# Editing an antibody Fv against a DUF86 domain-containing protein

The target, a DUF86 domain-containing protein from Reyranella sp.: MRRSRSIDLLQDILDFIDRIEAWSPNAAVRDSDVDEKTLYAVLHALQHIGEAISRLPKDVTDLAPEIPWARIRAMRNLIAHDYAGVDATIVWKTVRERLPELRISVMSMIDRLGQD

The starting Fv, with its heavy chain (HC) and light chain (LC) each numbered sequentially: VH: DVQLQESGPSLVKPSQTLSLTCSVTGDSIRYIHWSWIRKFPGNRLEYMGYVRRSGFAFYNPSLKSRISITRDTSKNQYYLDLNSVTTEDTATYYCANIINHYWGQGTLVTVSA VL: DIVLTQSPATLSVTPGNSVSLSCRASQSVRIGLHWYQQKSHESPRLLIKYASIRESGIPSRFRGRGRGTRFRLSINSVETEDFGMYFCQQNVGLPFTFGGGTKLEIK

This is the structural model for those sequences.
Amino acid sequence: MRRSRSIDLLQDILDFIDRIEAWSPNAAVRDSDVDEKTLYAVLHALQHIGEAISRLPKDVTDLAPEIPWARIRAMRNLIAHDYAGVDATIVWKTVRERLPELRISVMSMIDRLGQD
Amino acid sequence: DVQLQESGPSLVKPSQTLSLTCSVTGDSIRYIHWSWIRKFPGNRLEYMGYVRRSGFAFYNPSLKSRISITRDTSKNQYYLDLNSVTTEDTATYYCANIINHYWGQGTLVTVSA
Amino acid sequence: DIVLTQSPATLSVTPGNSVSLSCRASQSVRIGLHWYQQKSHESPRLLIKYASIRESGIPSRFRGRGRGTRFRLSINSVETEDFGMYFCQQNVGLPFTFGGGTKLEIK
């Protein structure tokens, strides 16, 4: 049975979410305590997440309509156009507040698609 | 169906390395979260880590300096190495995929002199 | 780490009666909480995923509910095969964590 390209994209998204979390381990870490190399690694990973999401077909993203897919695509575009001007405080807020929710939605989507 | 089976020694001496193999069979397996989980005496479960589709691993920080999770895709197997074991590493070890909900049967490893 | 606290530690019940098990998270796990059953000498068996969705093959007497930090597993009309350990587990934050368990035993 051929593996779904959508499952591959979702797995890539999950891998980058997990990398970001490993680099930025908990909510108690102050934004000012995270060095510039780590911030750029996180921005790079967020851009890859956005690129993978842009390749997902609509019938796949419709499995999780609670996720603001269009806003995530817009975030990737902003990072690509103004890498040096991205506000670190906003990045860390996004990581803490949005990525845990995206993780569980992506894991659920992979489970649902694997039942075929 | 997908099946996971742990294999390796049941007894390991303190200070040695515990090495386990998980063999995976089936027609629907995906290589994204191949995990090791252990259950201590007293029923405490610990998520140890996983190997990603990319080949890099996540390790529970409590084990980071001692743990290695690797794979051989040509054999459809993945592995746990836990270095410098003590009696507190005595547990039942499971291989698992918690995204698609597959578990091995578990293997008891006793660490004892 | 996200700590999951299960209560009670032990629950004694006569078959035919109904019970409710509690799991509390130290921070929000939204709906990323799952319930497992484990009997002696067996692997964990998934009962409920994402707070409320029964896994295929799980009897309808098992029901999960909750979101955020407070979760419950209900078992209506407990049957003799239901005795054993019950664990909650979260997949929201790394490392993924398990609760300490509730032992369901015959009264």

All structures and binding outcomes here were computed, and none was tested by experiment.

## 1. CDR-H2 and CDR-L3

With HC Y50E and LC F96E in place, the starting design, which served as the reference, was predicted to remain much the better binder. HC Tyr50 had hydrogen-bonded to target Asp18, and LC Phe96 had rested against target Arg103 and Met107. The variant had no reliable pose, perhaps because it gave up both rings and brought negative charge near Asp18.

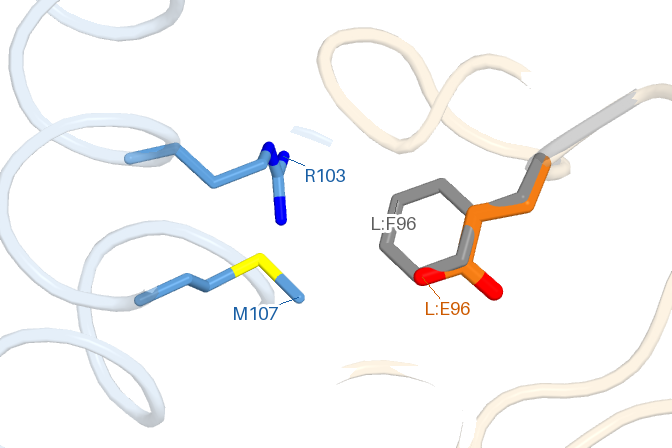
LC F96E, laid onto the earlier pose near target Arg103 and Met107, with the old side chain gray, the new one orange and target residues blue. Here and below, any dashes link polar atoms that lie close in one sampled model; only those that persist from model to model count as bonds in the text.

## 2. CDR-L2

LC Y50Q appeared highly unfavorable to predicted binding. The tyrosine had lain against target Ile104 and Ser108 and hydrogen-bonded to the Ser108 backbone, whereas glutamine only grazed them. A flexible amide was probably a poor substitute for a broad ring on this helix. The salt bridge from HC Arg53 to target Asp12 also disappeared.

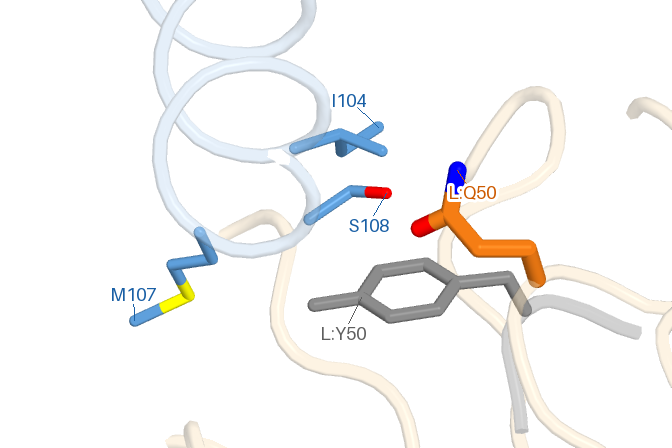
LC Y50Q with target Ile104, Met107 and Ser108.

## 3. CDR-H2, CDR-H3 and CDR-L1

HC R52S, HC N100G and LC R30K together gave a worse predicted binder. HC Ser52 replaced packing on target Asp15 with a hydrogen bond, HC Gly100 lost a marginal contact, and LC Lys30 kept the salt bridge to target Glu101. LC Phe96 left target Arg103, but no single edit could be blamed.

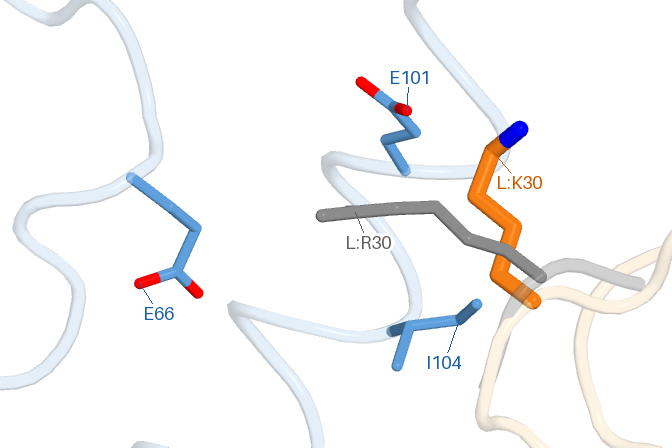
LC R30K with target Glu66, Glu101 and Ile104.

## 4. CDR-L3

Once LC G93S was made, the reference was roughly matched in predicted binding, and was retained. The glycine had scarcely reached the target. Serine added a hydrogen bond to target Glu21, but HC Ser54 lost its bond to target Asp15, so the changes may have cancelled.

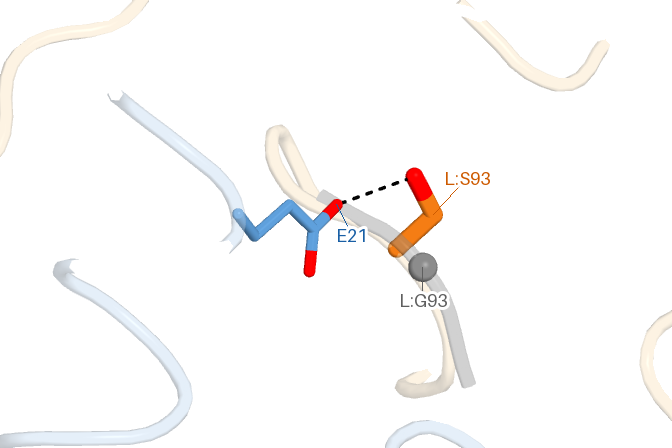
LC G93S with target Glu21.

## 5. The LC framework

LC K49R seemed strongly detrimental to modelled binding. Arginine preserved the lysine's salt bridge to target Asp111 and also packed against it, while LC Phe96 lost contact with target Arg103. These modest changes did not explain so large a decline.

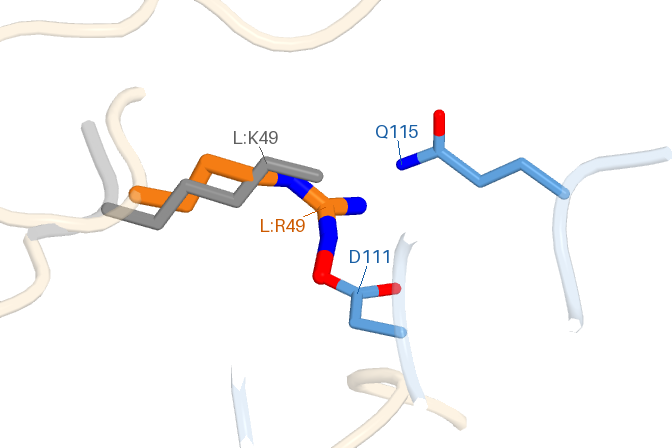
LC K49R with target Asp111 and Gln115.

## 6. CDR-H2 and CDR-L3

HC R53H with LC V92A gave a better predicted binder, which became the reference. HC His53 only brushed target Gln11, giving up arginine's packing and its salt bridge to target Asp12. LC Ala92 lost target Pro100 but kept the Ile104 contact and the backbone hydrogen bond to Arg103. Smaller side chains may have eased the fit, though the contacts showed no evident gain.

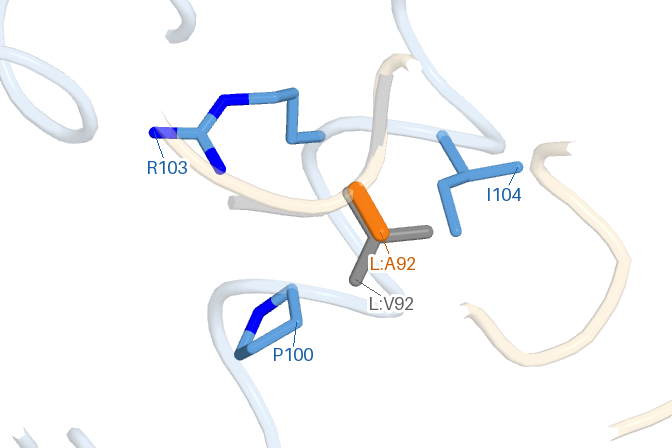
LC V92A with target Pro100, Arg103 and Ile104.

## 7. CDR-H2 and CDR-L3

Against HC S54F, LC N91W and LC L94Y, the reference was expected to bind far better. HC Ser54 had hydrogen-bonded to target Asp15, LC Asn91 had touched target Met107, and LC Leu94 had lain on target Asp18 and Glu21. The added rings may have crowded these sites, since no dependable pose emerged.

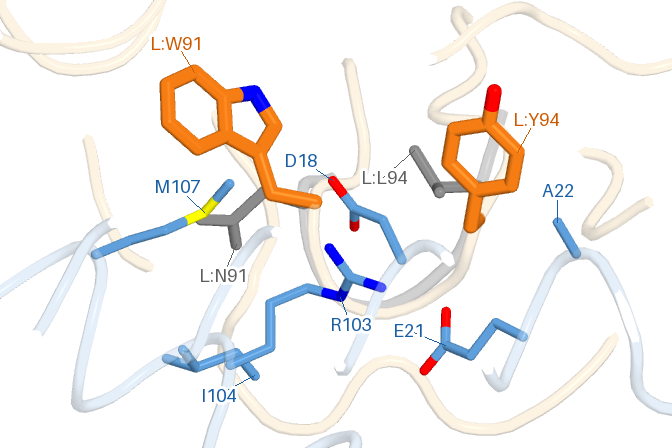
LC L94Y and N91W with target Asp18, Glu21, Arg103 and Met107.

## 8. CDR-H1, CDR-H2 and CDR-L3

HC R30W, HC F56V and LC L94Y appeared very damaging to predicted binding. HC Arg30 had bonded to the backbone of target Gly114, and HC Phe56 had covered target Asp15, Asp18 and Arg19. The pose again became uncertain, casting suspicion on the repeated LC L94Y without isolating it.

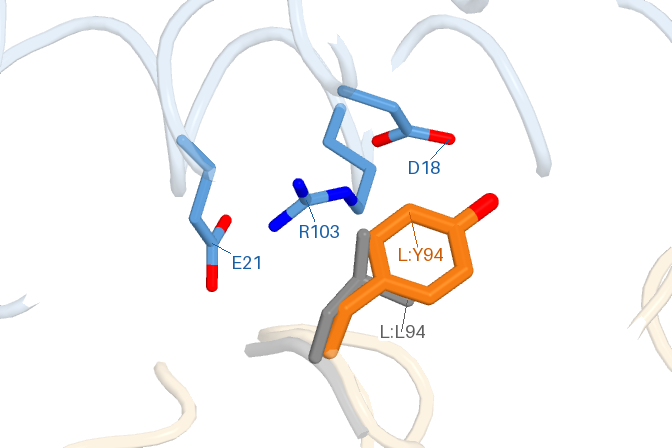
LC L94Y, laid onto the earlier pose near target Asp18, Glu21 and Arg103.

## 9. CDR-L3

LC N91T with LC A92T yielded a much worse predicted binder. The original residues had contacted target Met107, Arg103 and Ile104. Adjacent threonines, branched close to the backbone, might have distorted the loop, but there was no trustworthy pose to confirm this.

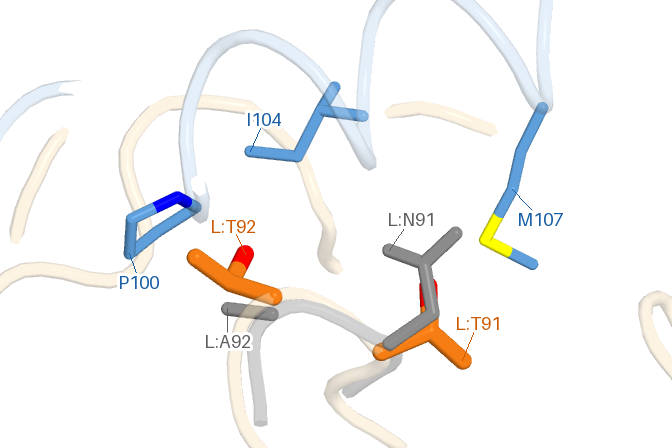
LC A92T and N91T with target Pro100, Ile104 and Met107.

## 10. CDR-H2, CDR-L1 and the LC framework

When HC F56W, LC G32K and LC K49I were introduced, the reference stayed ahead in predicted binding. The Fv adopted a different pose, with HC Trp56 on target Ser108 and Arg112, away from the Asp15 patch. LC Lys32, replacing a glycine that had grazed target Ile104, paired with target Asp18 and Glu21 but approached the like-charged Arg103. LC Ile49 could not maintain the salt bridge to target Asp111.

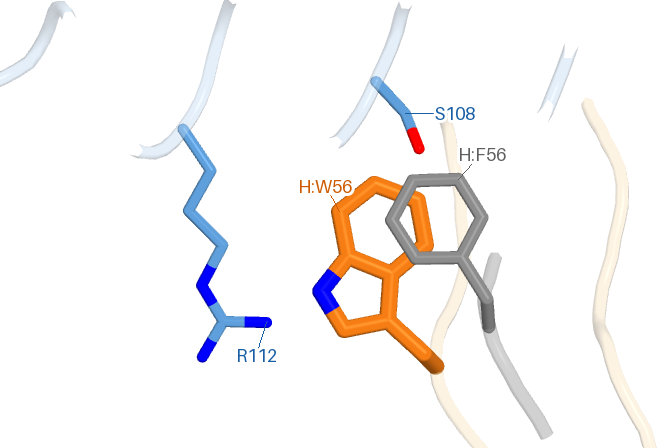
HC F56W with target Ser108 and Arg112, the old binder laid onto the new pose.

## 11. CDR-H3 and CDR-L3

HC N100Y with LC L94K seemed severely unfavorable to computed binding, and the pose was unresolved. HC Asn100 had made only glancing contacts, and tyrosine may not have fitted there. LC Lys94 might have complemented target Asp18 and Glu21, on which leucine had packed, but target Arg103 also lay nearby.

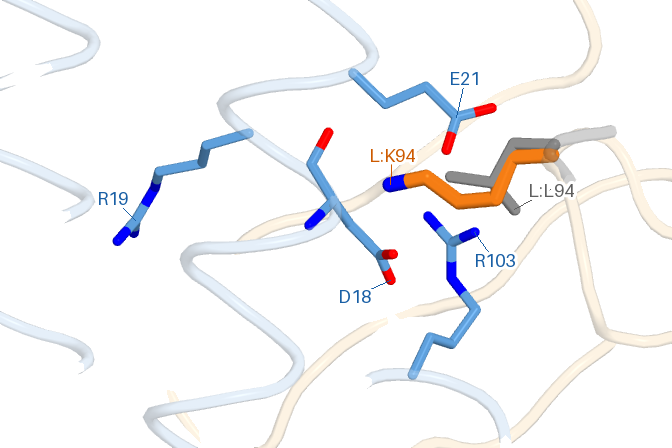
LC L94K, laid onto the earlier pose near target Asp18, Arg19, Glu21 and Arg103.

## 12. CDR-L3

LC G93D with LC L94I was judged a far poorer binder in the model, without a credible pose. Aspartate put negative charge where glycine had skimmed target Glu21. Isoleucine, branching nearer the main chain than leucine, may also have disturbed the backbone hydrogen bond to that residue.

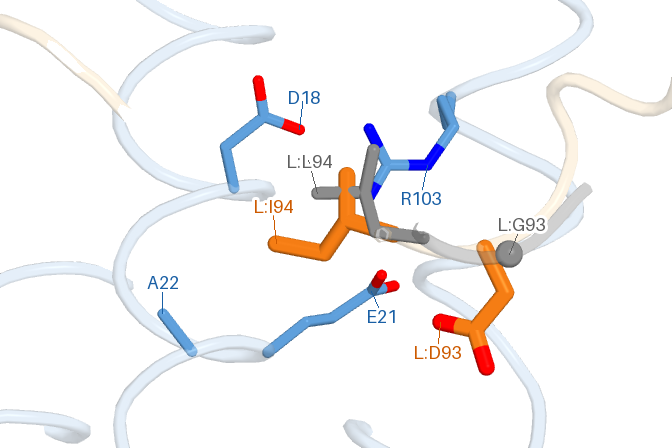
LC L94I and G93D with target Asp18, Glu21 and Arg103.

## 13. CDR-H1 and CDR-L3

With HC I32W, HC H33R and LC N91I, the reference was outperformed in predicted binding, and all three were carried forward. HC Trp32 extended isoleucine's contacts with target Gln11 and Ile110 to Met1 and Ile7. HC Arg33, where histidine had made no stable contact, packed on target Leu14 and formed salt bridges with Asp15 and Asp18. LC Ile91 added target Ile104 to the existing Met107 contact, although HC Ile99 and LC Phe96 left Met107. Matching charge to the acidic patch and nonpolar surface to its surroundings plausibly helped, but the contributions were inseparable.

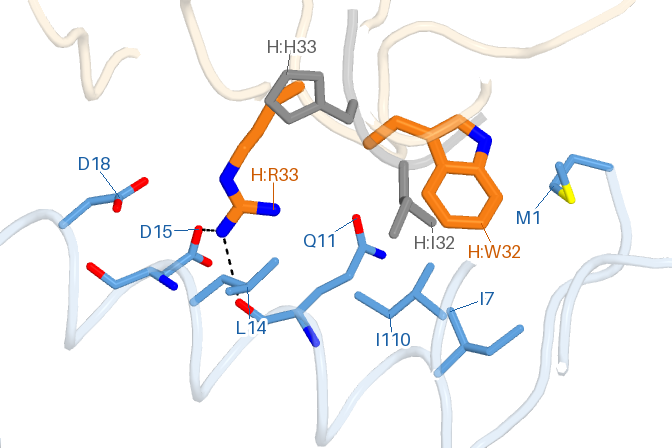
HC I32W and H33R with target Met1, Ile7, Gln11, Leu14, Asp15, Asp18 and Ile110.

## 14. CDR-H2

HC R52S, now made alone, appeared favorable to predicted binding and entered the reference. A salt bridge to target Asp15 became a hydrogen bond, and CDR-H1 shifted its contacts, with HC Asp27 reaching target Met1. Because HC Arg33 now paired with Asp15, a second arginine may have been redundant or crowded. The same edit had been part of the decline in step 3, with other partners and before HC Arg33 was present.

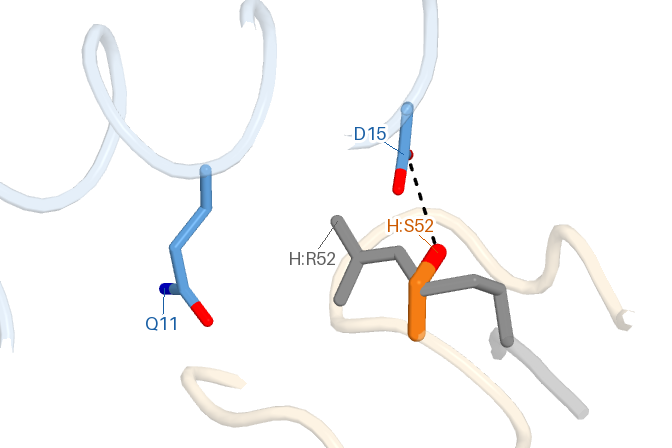
HC R52S with target Gln11 and Asp15.

## 15. CDR-L3

LC L94D produced a much weaker predicted binder. Aspartate gained a salt bridge to target Arg103, but sat close to target Asp18, on which leucine had packed, and lost the backbone bond to Glu21. HC Arg33 also lost its salt bridge to target Asp15. Repulsion within the acidic patch probably outweighed the new pairing.

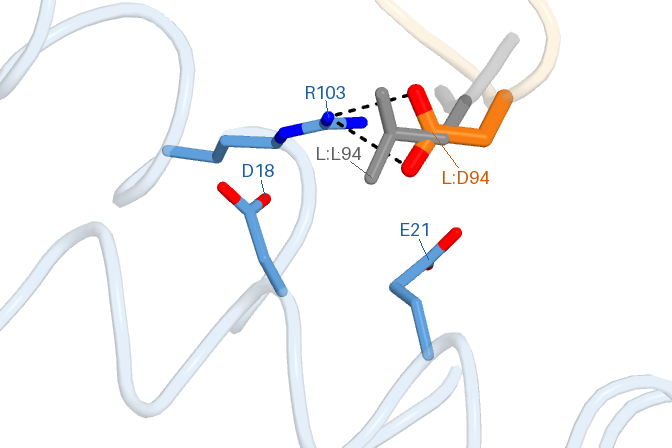
LC L94D with target Asp18, Glu21 and Arg103.

## 16. CDR-H1 and CDR-L3

After HC Y31F, HC R33Y and LC L94I, the reference remained by far the better predicted binder. HC Tyr31 had packed on target Arg3, and HC Arg33 had paired with target Asp15 and Asp18, which a neutral tyrosine could not do. That loss may explain the lack of a reliable pose, although LC L94I had accompanied the same result in step 12.

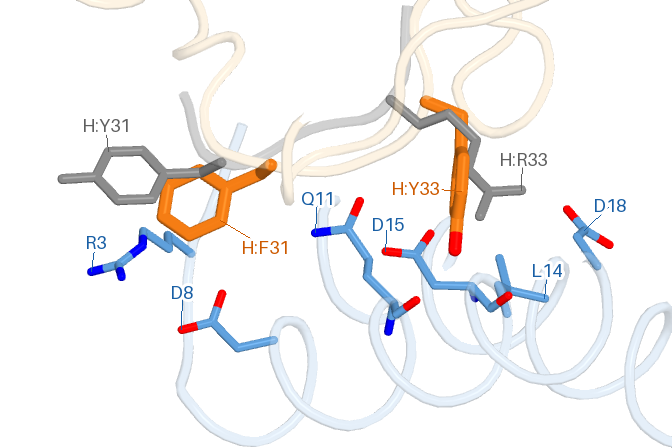
HC R33Y and Y31F, laid onto the earlier pose near target Arg3, Gln11, Leu14, Asp15 and Asp18.

## 17. CDR-L2

LC Y50F seemed unfavorable to modelled binding. Phenylalanine still lay against target Met107 and Ser108 and touched Asp111, but lost Ile104 and the hydrogen bonds to the Met107 and Ser108 backbone. Together with the larger decline in step 2, this suggested that both ring and hydroxyl mattered.

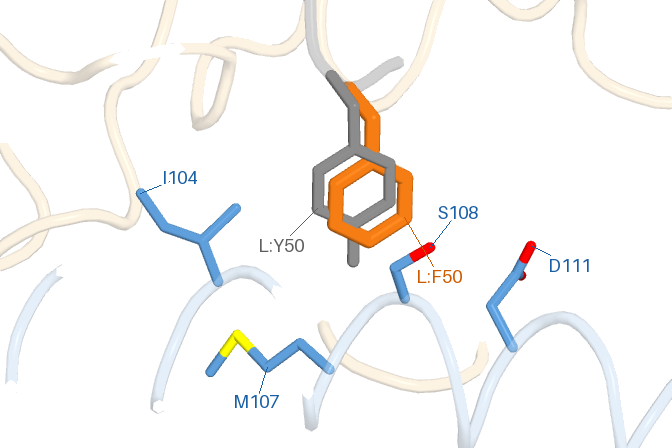
LC Y50F with target Ile104, Met107, Ser108 and Asp111.

## 18. CDR-H1 and CDR-L3

HC D27E, HC Y31W and LC L94Q were together about neutral in predicted binding and were not adopted. HC Glu27 and HC Trp31 reproduced their predecessors' contacts with target Met1, Arg3 and Gln11. LC Gln94 preserved leucine's packing on target Asp18 and its backbone bond to Glu21, and added a hydrogen bond to Asp18.

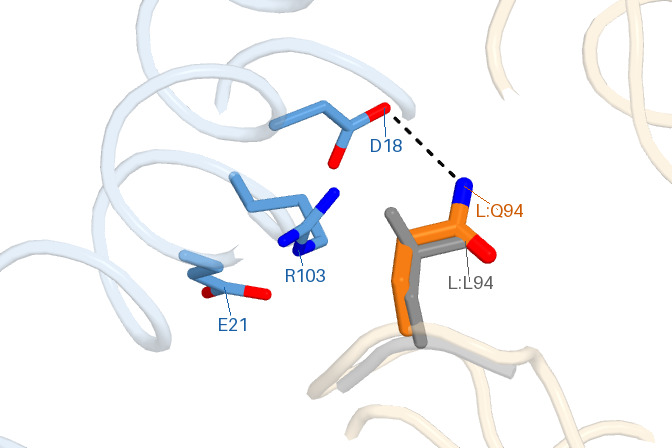
LC L94Q with target Asp18, Glu21 and Arg103.

## The final design and the target's preferences

The best design was that of step 14, carrying HC I32W, H33R, R52S and R53H with LC N91I and V92A. It was predicted to bind far better than the start, through a confidently modelled interface.

Its sequence was: VH: DVQLQESGPSLVKPSQTLSLTCSVTGDSIRYWRWSWIRKFPGNRLEYMGYVSHSGFAFYNPSLKSRISITRDTSKNQYYLDLNSVTTEDTATYYCANIINHYWGQGTLVTVSA VL: DIVLTQSPATLSVTPGNSVSLSCRASQSVRIGLHWYQQKSHESPRLLIKYASIRESGIPSRFRGRGRGTRFRLSINSVETEDFGMYFCQQIAGLPFTFGGGTKLEIK

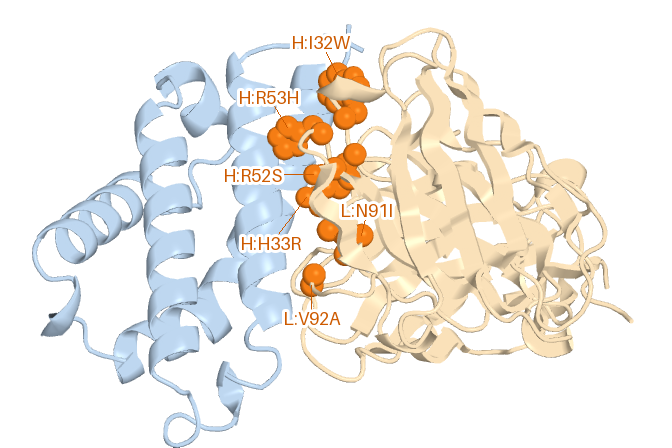
The final complex, with the target pale blue, the binder pale orange and side chains differing from the start as orange spheres.

At the target's acidic Asp15 and Asp18, the predictions favored arginine at HC 33 among neutral hydrogen-bond donors, namely HC Tyr50, Ser52 and Ser54. A large aromatic at HC 32 covered the target's N-terminus and Ile7. On the Arg103 to Asp111 stretch, they favored tyrosine at LC 50, lysine at LC 49, and nonpolar side chains such as LC Ile91, Ala92 and Phe96 and HC Ile99. Of these preferences, only HC Ser52, LC Tyr50 and LC Lys49 were isolated by single edits.

At LC 94, the predictions favored leucine and tolerated glutamine, both uncharged and unbranched near the backbone. They argued against aspartate there and, less conclusively, against tyrosine, lysine and isoleucine. The changes most clearly to avoid were placing negative charge beside target Asp18, removing the ring or hydroxyl of LC Tyr50, and exchanging LC Lys49 for arginine.